# Designing a minibinder for UPF0235 protein BW33_00218

The target is UPF0235 protein BW33_00218 from Pseudomonadota, or possibly one domain of it: MSWFRWDGDDLILECHLQPAARSDDFAGLHGDRLKIRLTAPPVEGKANAYLMGFLAKAFGVSKSQVSLLSGELNRQKRVKICSPKKLPELPDLARPV

The starting design is an 83-residue minibinder: MSLKELVEAAKEILKNKKGYDELVGNMDKVVKLFEKNGLASEFEEILASAVEAMAEVEGEDEDEDDKKFVEFFIEAAEKKAAQ

Modelled complex:
Amino acid sequence: MSWFRWDGDDLILECHLQPAARSDDFAGLHGDRLKIRLTAPPVEGKANAYLMGFLAKAFGVSKSQVSLLSGELNRQKRVKICSPKKLPELPDLARPV
Amino acid sequence: MSLKELVEAAKEILKNKKGYDELVGNMDKVVKLFEKNGLASEFEEILASAVEAMAEVEGEDEDEDDKKFVEFFIEAAEKKAAQ
């Protein structure tokens, strides 16, 4: 339940990234973080850019609406999604009431 | 540097890994070394081969998967240099 929070209309995600994976998918929770598998290689620019694109597609926004807040070199990444247009089916994820 | 010399340098850079952040940082050093020597396309081919090899791995441990990625990268690099 702590893997996401809303900051106004923006969504803040706490992620755990697994690059060089067999497929691109959301893989449930890894502790208090959303586990994300990506086929991108573990090279800083490639993995981070690929993650931004993957999340943009999943949340229905442009890549410019997704930014990395922390975790440039870490598996543990904090990501901001500005005004997501859609919400994928993920644990407890819903718009604030 | 020749491709063969770059592969030996990459092996030394990737020899010790203490975590994911060091793997990513060391891969960044390797790509810059290949680019500096005009072999960026060879790096991308080697990288693609290593990622493809990982698709067949039944990964259960992220640290072991990182080690396998390095092994596959070096193996693909050595194969490329032998051509």

The target's site consists largely of loops, which carry Pro19, Ala20, Arg22, the stretch from Thr39 to Val43, and Leu73 to Arg75. Its strands add His16, Gln18, Lys35 and Arg37, and its helical part adds Glu44 and Lys46.

All structures here, and every verdict on whether a swap helps, hurts or leaves binding alone, come from computation rather than measurement. Each candidate is made from the running best and compared with it. From here on, target residues are labelled as such, and all others belong to the binder.

## Helix 2 and the loop facing target Arg22

Q: Asp21, in helix 2, rests against target Leu73. What does D21E do?

A: Computed binding goes up, and the swap is carried forward. Glu21 touches the same leucine, so the contacts offer no clear explanation. Its extra methylene may provide more nonpolar surface while keeping the charge.

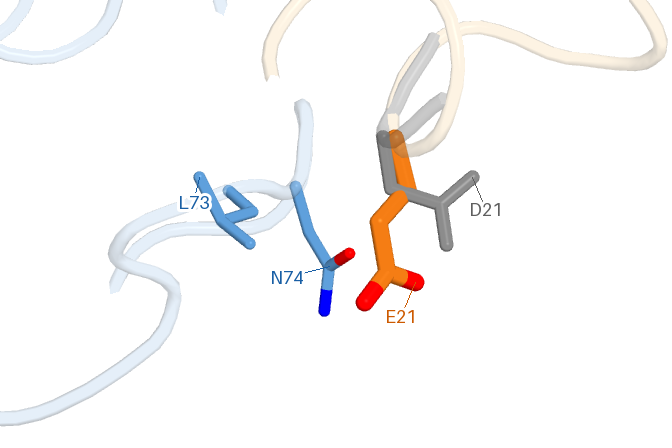
D21E beside target Leu73 and Asn74, with the old side chain in gray, the new one in orange and target residues in blue. These views use one predicted model apiece and draw its polar contacts as dashes; only those that persist from model to model count as bonds in the text.

Q: Loop residue Glu58 grazes target Arg22, and Phe69 in helix 4 lies against target Pro42. How does E58V/F69L fare?

A: It scores far below the running best. The model cannot place this binder with confidence, so there are no new contacts to read. Aromatic rings stack well on proline, making the loss of Phe69 a plausible but untested cause.

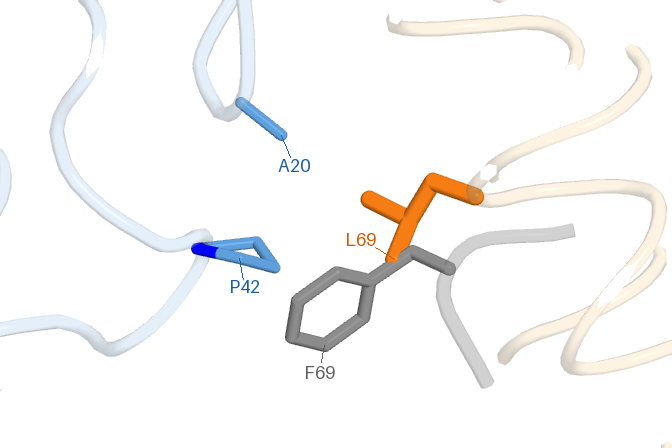
F69L with target Ala20 and Pro42.

Q: Val57, in the same loop, hydrogen-bonds through its backbone to target Arg22. What follows from V57L?

A: Computed binding goes down. Leu57 keeps the bond and adds nothing, which leaves the drop unexplained.

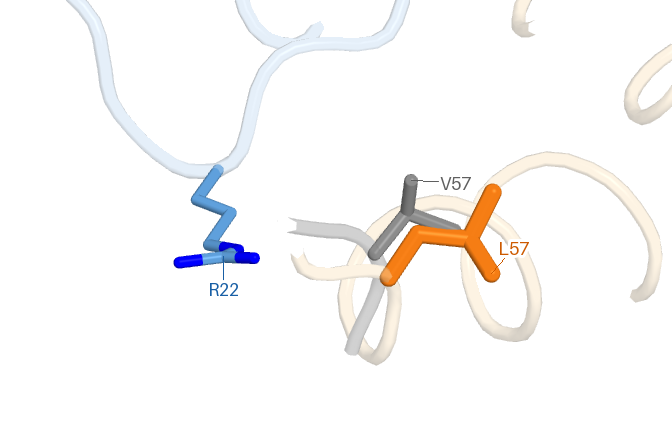
V57L with target Arg22.

Q: E58R reverses the charge of the glutamate that brushes target Arg22. What is the effect?

A: The candidate scores about level with the running best and is not kept. Arg58 finds no lasting partner, and Ala55 loses its backbone hydrogen bond to target Arg22. The acid at 58 seems to contribute little.

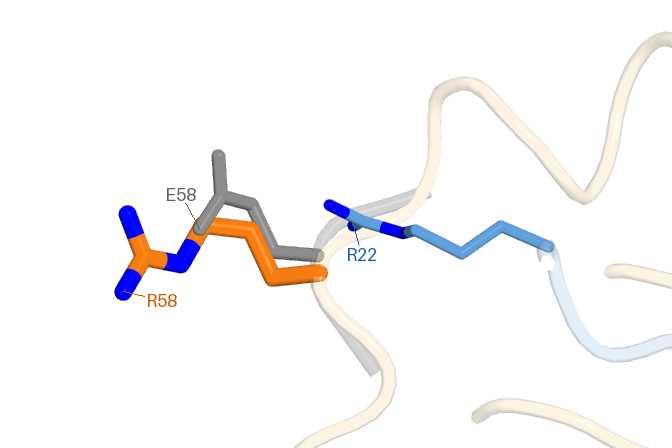
E58R with target Arg22.

## Charged positions along the helices

Q: The binder's Glu44, in helix 3, forms a salt bridge with target Lys46. What happens with E44R?

A: It scores below the running best. Arg44 has no stable contact, and Asp28 loses its hydrogen bond to the backbone of target Glu44. Replacing an attraction to the lysine with a like charge is the likely cost.

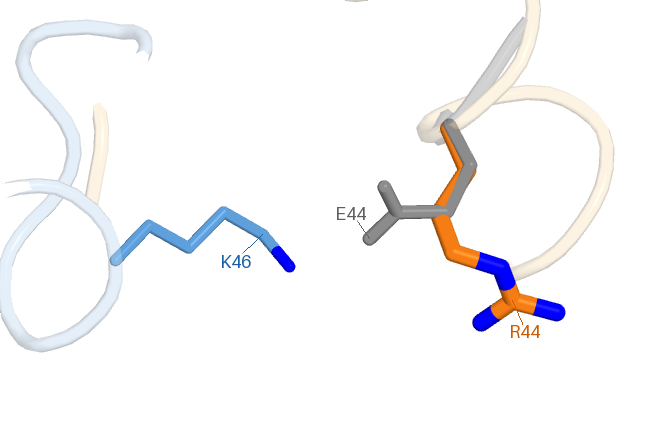
E44R with target Lys46.

Q: Asp28, in helix 2, bonds to the backbone of target Glu44 but lies near its negative charge. Glu62, in helix 4, hydrogen-bonds to target His16 and forms salt bridges with target Lys35 and Arg75. What about D28N/E62S?

A: Computed binding drops sharply. Asn28 keeps the backbone bond, but Ser62 only skims target Arg22. Val57 and Asp61 pick up contacts while Glu21, Met54 and Ala55 lose theirs, suggesting a shifted pose. The likelier culprit is serine, too short and uncharged to replace the glutamate's network.

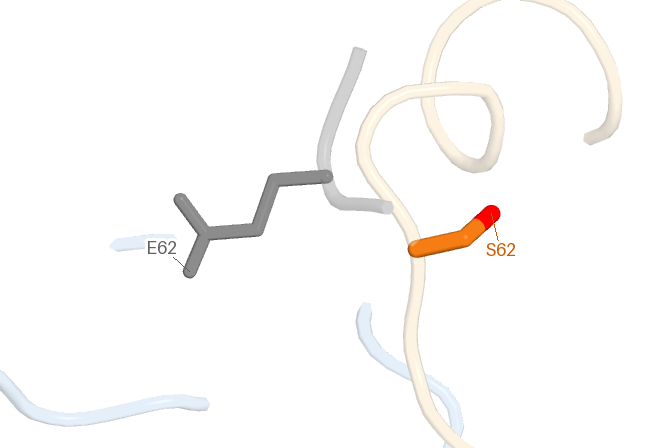
E62S, with the old binder laid onto the new pose and no target residue near enough to draw.

## The proline-rich loops and their edges

Q: Tyr20, in helix 2, nestles against target Pro19, Leu73, Asn74 and Arg75. Asp65, in helix 4, just reaches target Gln18. Where does Y20F/D65N land?

A: Computed binding is essentially unchanged, and the running best stays. Phe20 retains all those neighbours except target Leu73, Asn65 remains marginal, and Glu58 gains contacts that include a hydrogen bond to target Gln18. The ring at 20 appears to matter more than its hydroxyl.

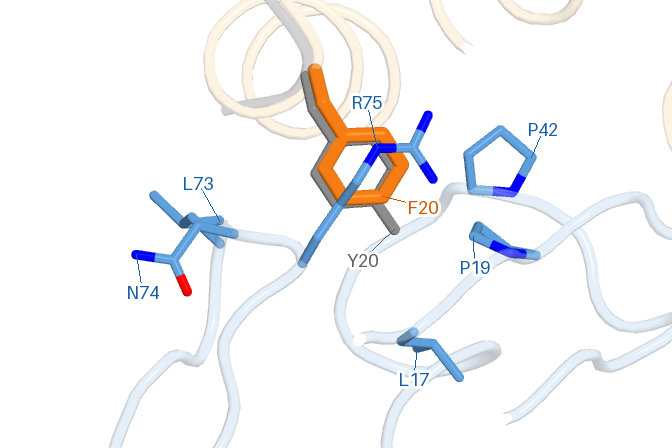
Y20F among target Pro19, Leu73, Asn74 and Arg75.

Q: Asp28 still sits by target Glu44, and Val51 in helix 3 touches target Pro41. What does D28N/V51M bring?

A: It scores above the running best, and both swaps are kept. Asn28 holds the backbone bond and adds another hydrogen bond to target Glu44, while Met51 spreads across target Ala20, Ala40 and Pro41. Relief of charge repulsion and fuller nonpolar packing could each contribute. Asn28 is evidently tolerated, which strengthens the suspicion about Ser62.

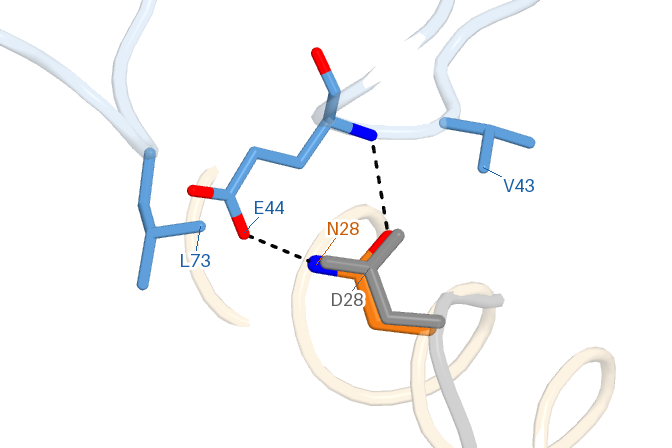
D28N with target Val43, Glu44 and Leu73.

Q: Glu21 touches target Leu73, and Met51 covers target Ala20, Ala40 and Pro41. What if E21D/M51V restores both starting residues?

A: Computed binding goes down. Asp21 still meets the leucine, but Val51 reaches only the proline. Val24 and Phe69 gain contacts with target Leu73 and Pro41, respectively, without making up the difference. Since Glu21 helps on its own, this does not establish the methionine's share.

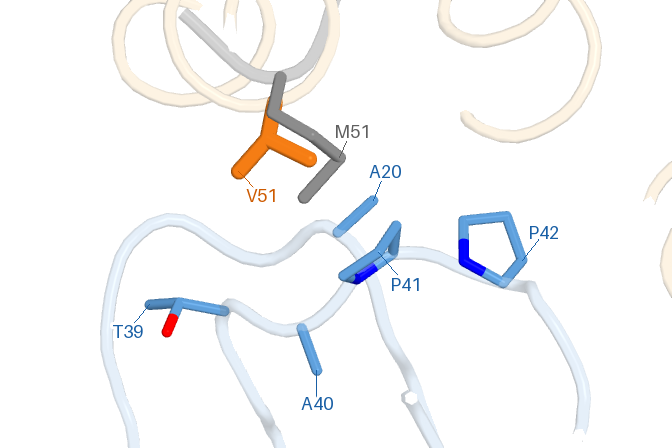
M51V with target Ala20, Ala40, Pro41 and their neighbours.

Q: Tyr20 now lies against target Pro19, Asn74 and Arg75, and Leu47 in helix 3 against target Pro41, Val43 and Lys46. How does Y20W/L47M compare?

A: It scores well below the running best. Trp20 keeps those neighbours and adds a hydrogen bond to the backbone of target Leu73, while Met47 touches only target Pro41 and Pro42. Val24 loses target Pro42, and Met27 loses target Val43. Either the larger ring or the reshaped side chain at 47 may unsettle the nonpolar patch.

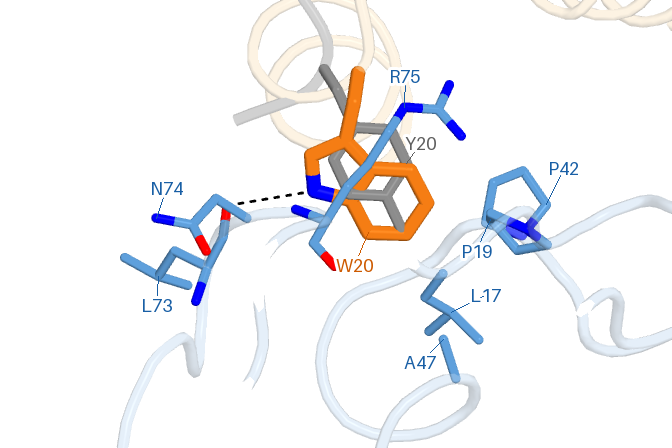
Y20W among target Pro19, Leu73, Asn74 and Arg75.

Q: Glu21 leans on target Leu73, and the binder's Glu44 pairs with target Lys46. What comes of E21H/E44Y?

A: The candidate scores below the running best. His21 keeps the leucine and hydrogen-bonds to target Asn74. Tyr44 lies along the lysine without a salt bridge, and Leu47 loses touch with that lysine. As with E44R, removing the acid may be the cost, though the histidine could share the blame.

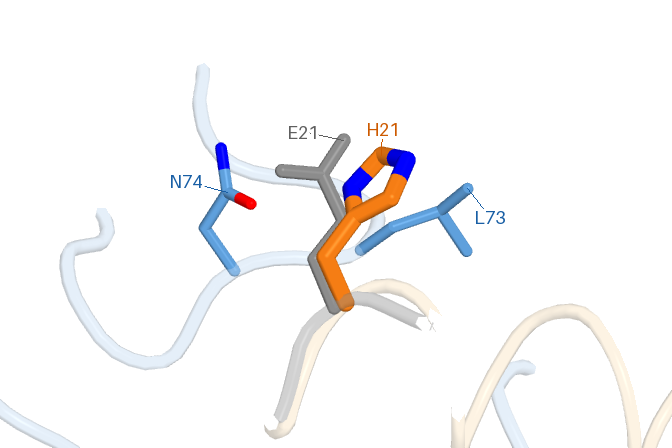
E21H with target Leu73 and Asn74.

## The rim of the interface

Q: Asp65 makes only glancing contact with target Gln18. What does D65I change?

A: Computed binding goes up, and Ile65 joins the running best. It lightly touches target Gln18, Pro19 and Ala20. A nonpolar side chain probably suits this spot, since the candidate with neutral but polar Asn65 shows no gain.

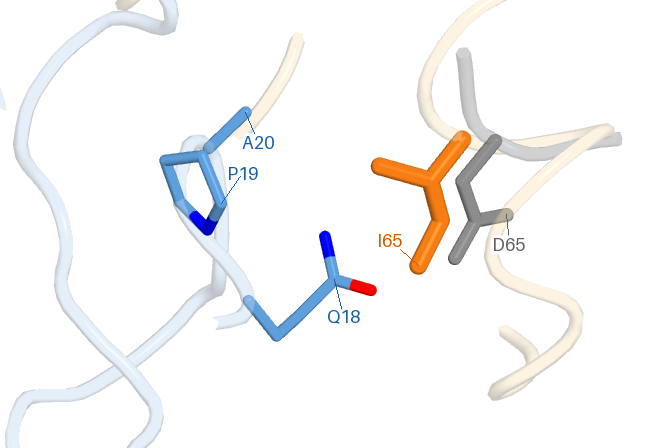
D65I with target Gln18, Pro19 and Ala20.

Q: Gly25, in helix 2, has no consistent target contact, and loop residue Glu60 forms a salt bridge with target Arg37. How does G25R/E60D do?

A: It scores above the running best, so both swaps go forward. Arg25 reaches target Leu73, and the shorter Asp60 preserves the bridge. Arginine's long stem can cover a leucine, and replacing glycine may steady the helix, but neither swap is tested alone.

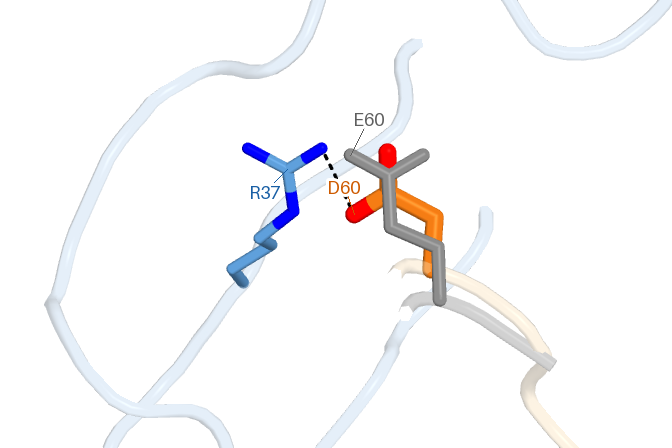
E60D with target Arg37.

## Around target Pro19, Pro41 and Arg75

Q: Tyr20 covers target Pro19, Asn74 and Arg75, while Met51 spans target Ala20, Ala40 and Pro41. What is the result of Y20D/M51V?

A: Computed binding falls steeply. Asp20 has no lasting contact, and Val51 keeps only target Pro41. Other contacts rearrange, with Ile65 leaving target Ala20. The earlier candidate that reverts to Val51 loses less, which suggests that the missing ring adds to the damage.

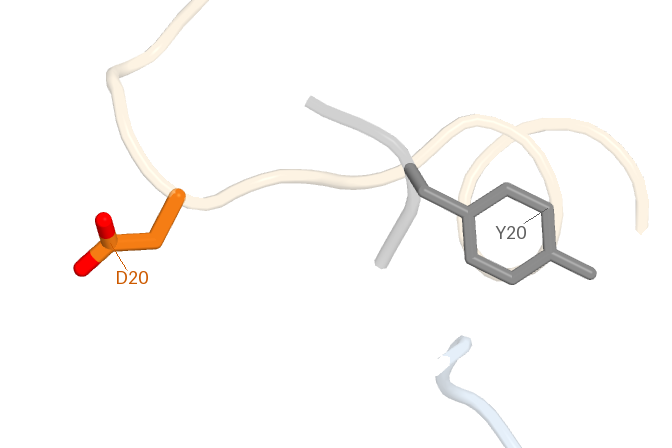
Y20D, with the old binder laid onto the new pose and no target residue near enough to draw.

Q: Leu47 contacts target Pro41, Val43 and Lys46, and Asp66 in helix 4 forms a salt bridge with target Arg75. What does L47F/D66Y give?

A: This candidate scores far below the running best. Phe47 moves to target Ala40 and Pro41, which Met51 loses, and Arg25 leaves target Leu73. Tyr66 only brushes target Leu17, Gln18, Pro19 and Arg75. Crowding in helix 3 and the broken salt bridge are both plausible causes.

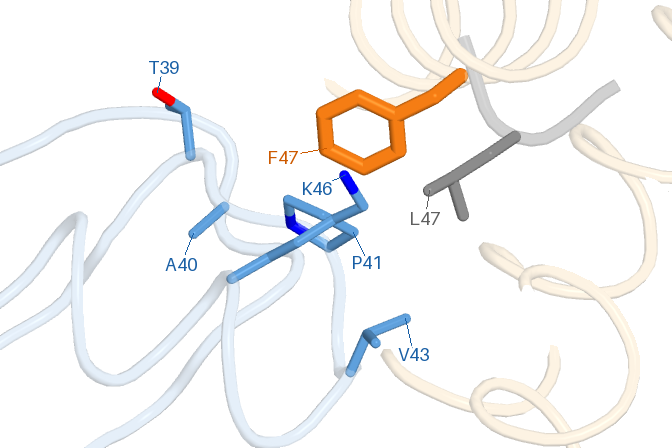
L47F with target Ala40, Pro41, Val43 and Lys46.

Q: Tyr20 sits against target Pro19, Asn74 and Arg75, and Glu58 grazes target Arg22. How about Y20L/E58Y?

A: Computed binding goes down. Leu20 keeps the proline and arginine but misses target Asn74, while Tyr58 lies against target Arg22 and hydrogen-bonds to it. Position 58 tolerates a charge reversal, so suspicion leans toward leucine filling the ring's space less well.

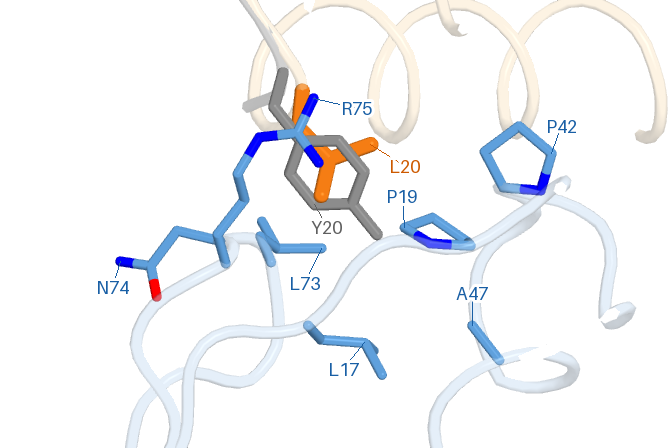
Y20L among target Pro19, Asn74 and Arg75.

Q: Asp66 pairs with target Arg75. What does D66F do on its own?

A: It scores far below the running best. Phe66 rests on target Pro19 and Arg75, but the salt bridge is gone and Ile65 loses target Gln18. New packing apparently cannot replace the charge pair, which also fits the Tyr66 candidate.

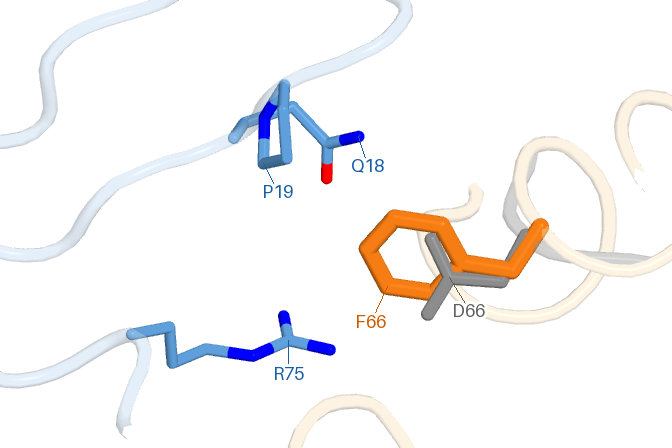
D66F with target Gln18, Pro19 and Arg75.

## What this target wants

The best design overall carries D21E/G25R/D28N/V51M/E60D/D65I. It scores far above the start, and its interface is predicted with confidence.

Its sequence is: MSLKELVEAAKEILKNKKGYEELVRNMNKVVKLFEKNGLASEFEEILASAMEAMAEVEGDDEDEIDKKFVEFFIEAAEKKAAQ

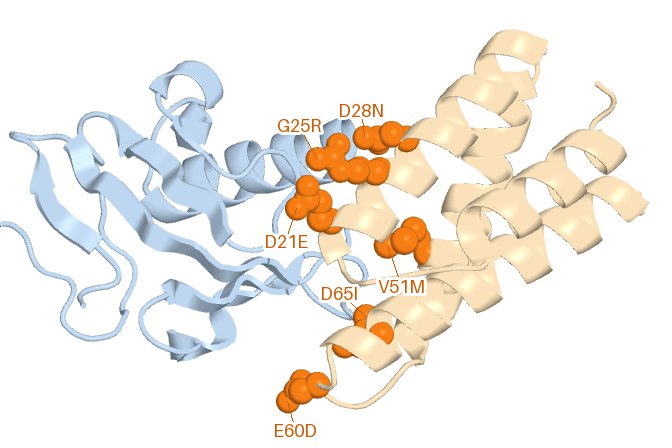
The whole final complex, with the target in pale blue, the binder in pale orange and side chains that differ from the start as orange spheres.

The predictions favor a nonpolar centre over the target's prolines. Leu23, Val24 and Phe69 meet target Pro42, Met27 meets target Val43, and Leu47 and Met51 cover target Pro41 and its surroundings. Position 20 suits tyrosine or phenylalanine beside target Pro19, and position 65 suits isoleucine near target Gln18 and Ala20.

Around that centre, they favor acids facing the target's bases: Glu44 for target Lys46, Asp60 for target Arg37, Glu62 for target Lys35 and Arg75, and Asp66 for target Arg75. Neutral Asn28 fits beside acidic target Glu44, and the long side chains of Glu21 and Arg25 reach target Leu73.

The clearest changes to avoid, each tested alone, are arginine at 44, phenylalanine at 66 and leucine at 57. Paired swaps also argue, less directly, against shrinking Glu62, replacing Leu47 or Phe69, and putting aspartate, leucine or tryptophan at 20. Extra contacts do not reliably raise predicted binding when they come at the expense of a salt bridge or the central packing.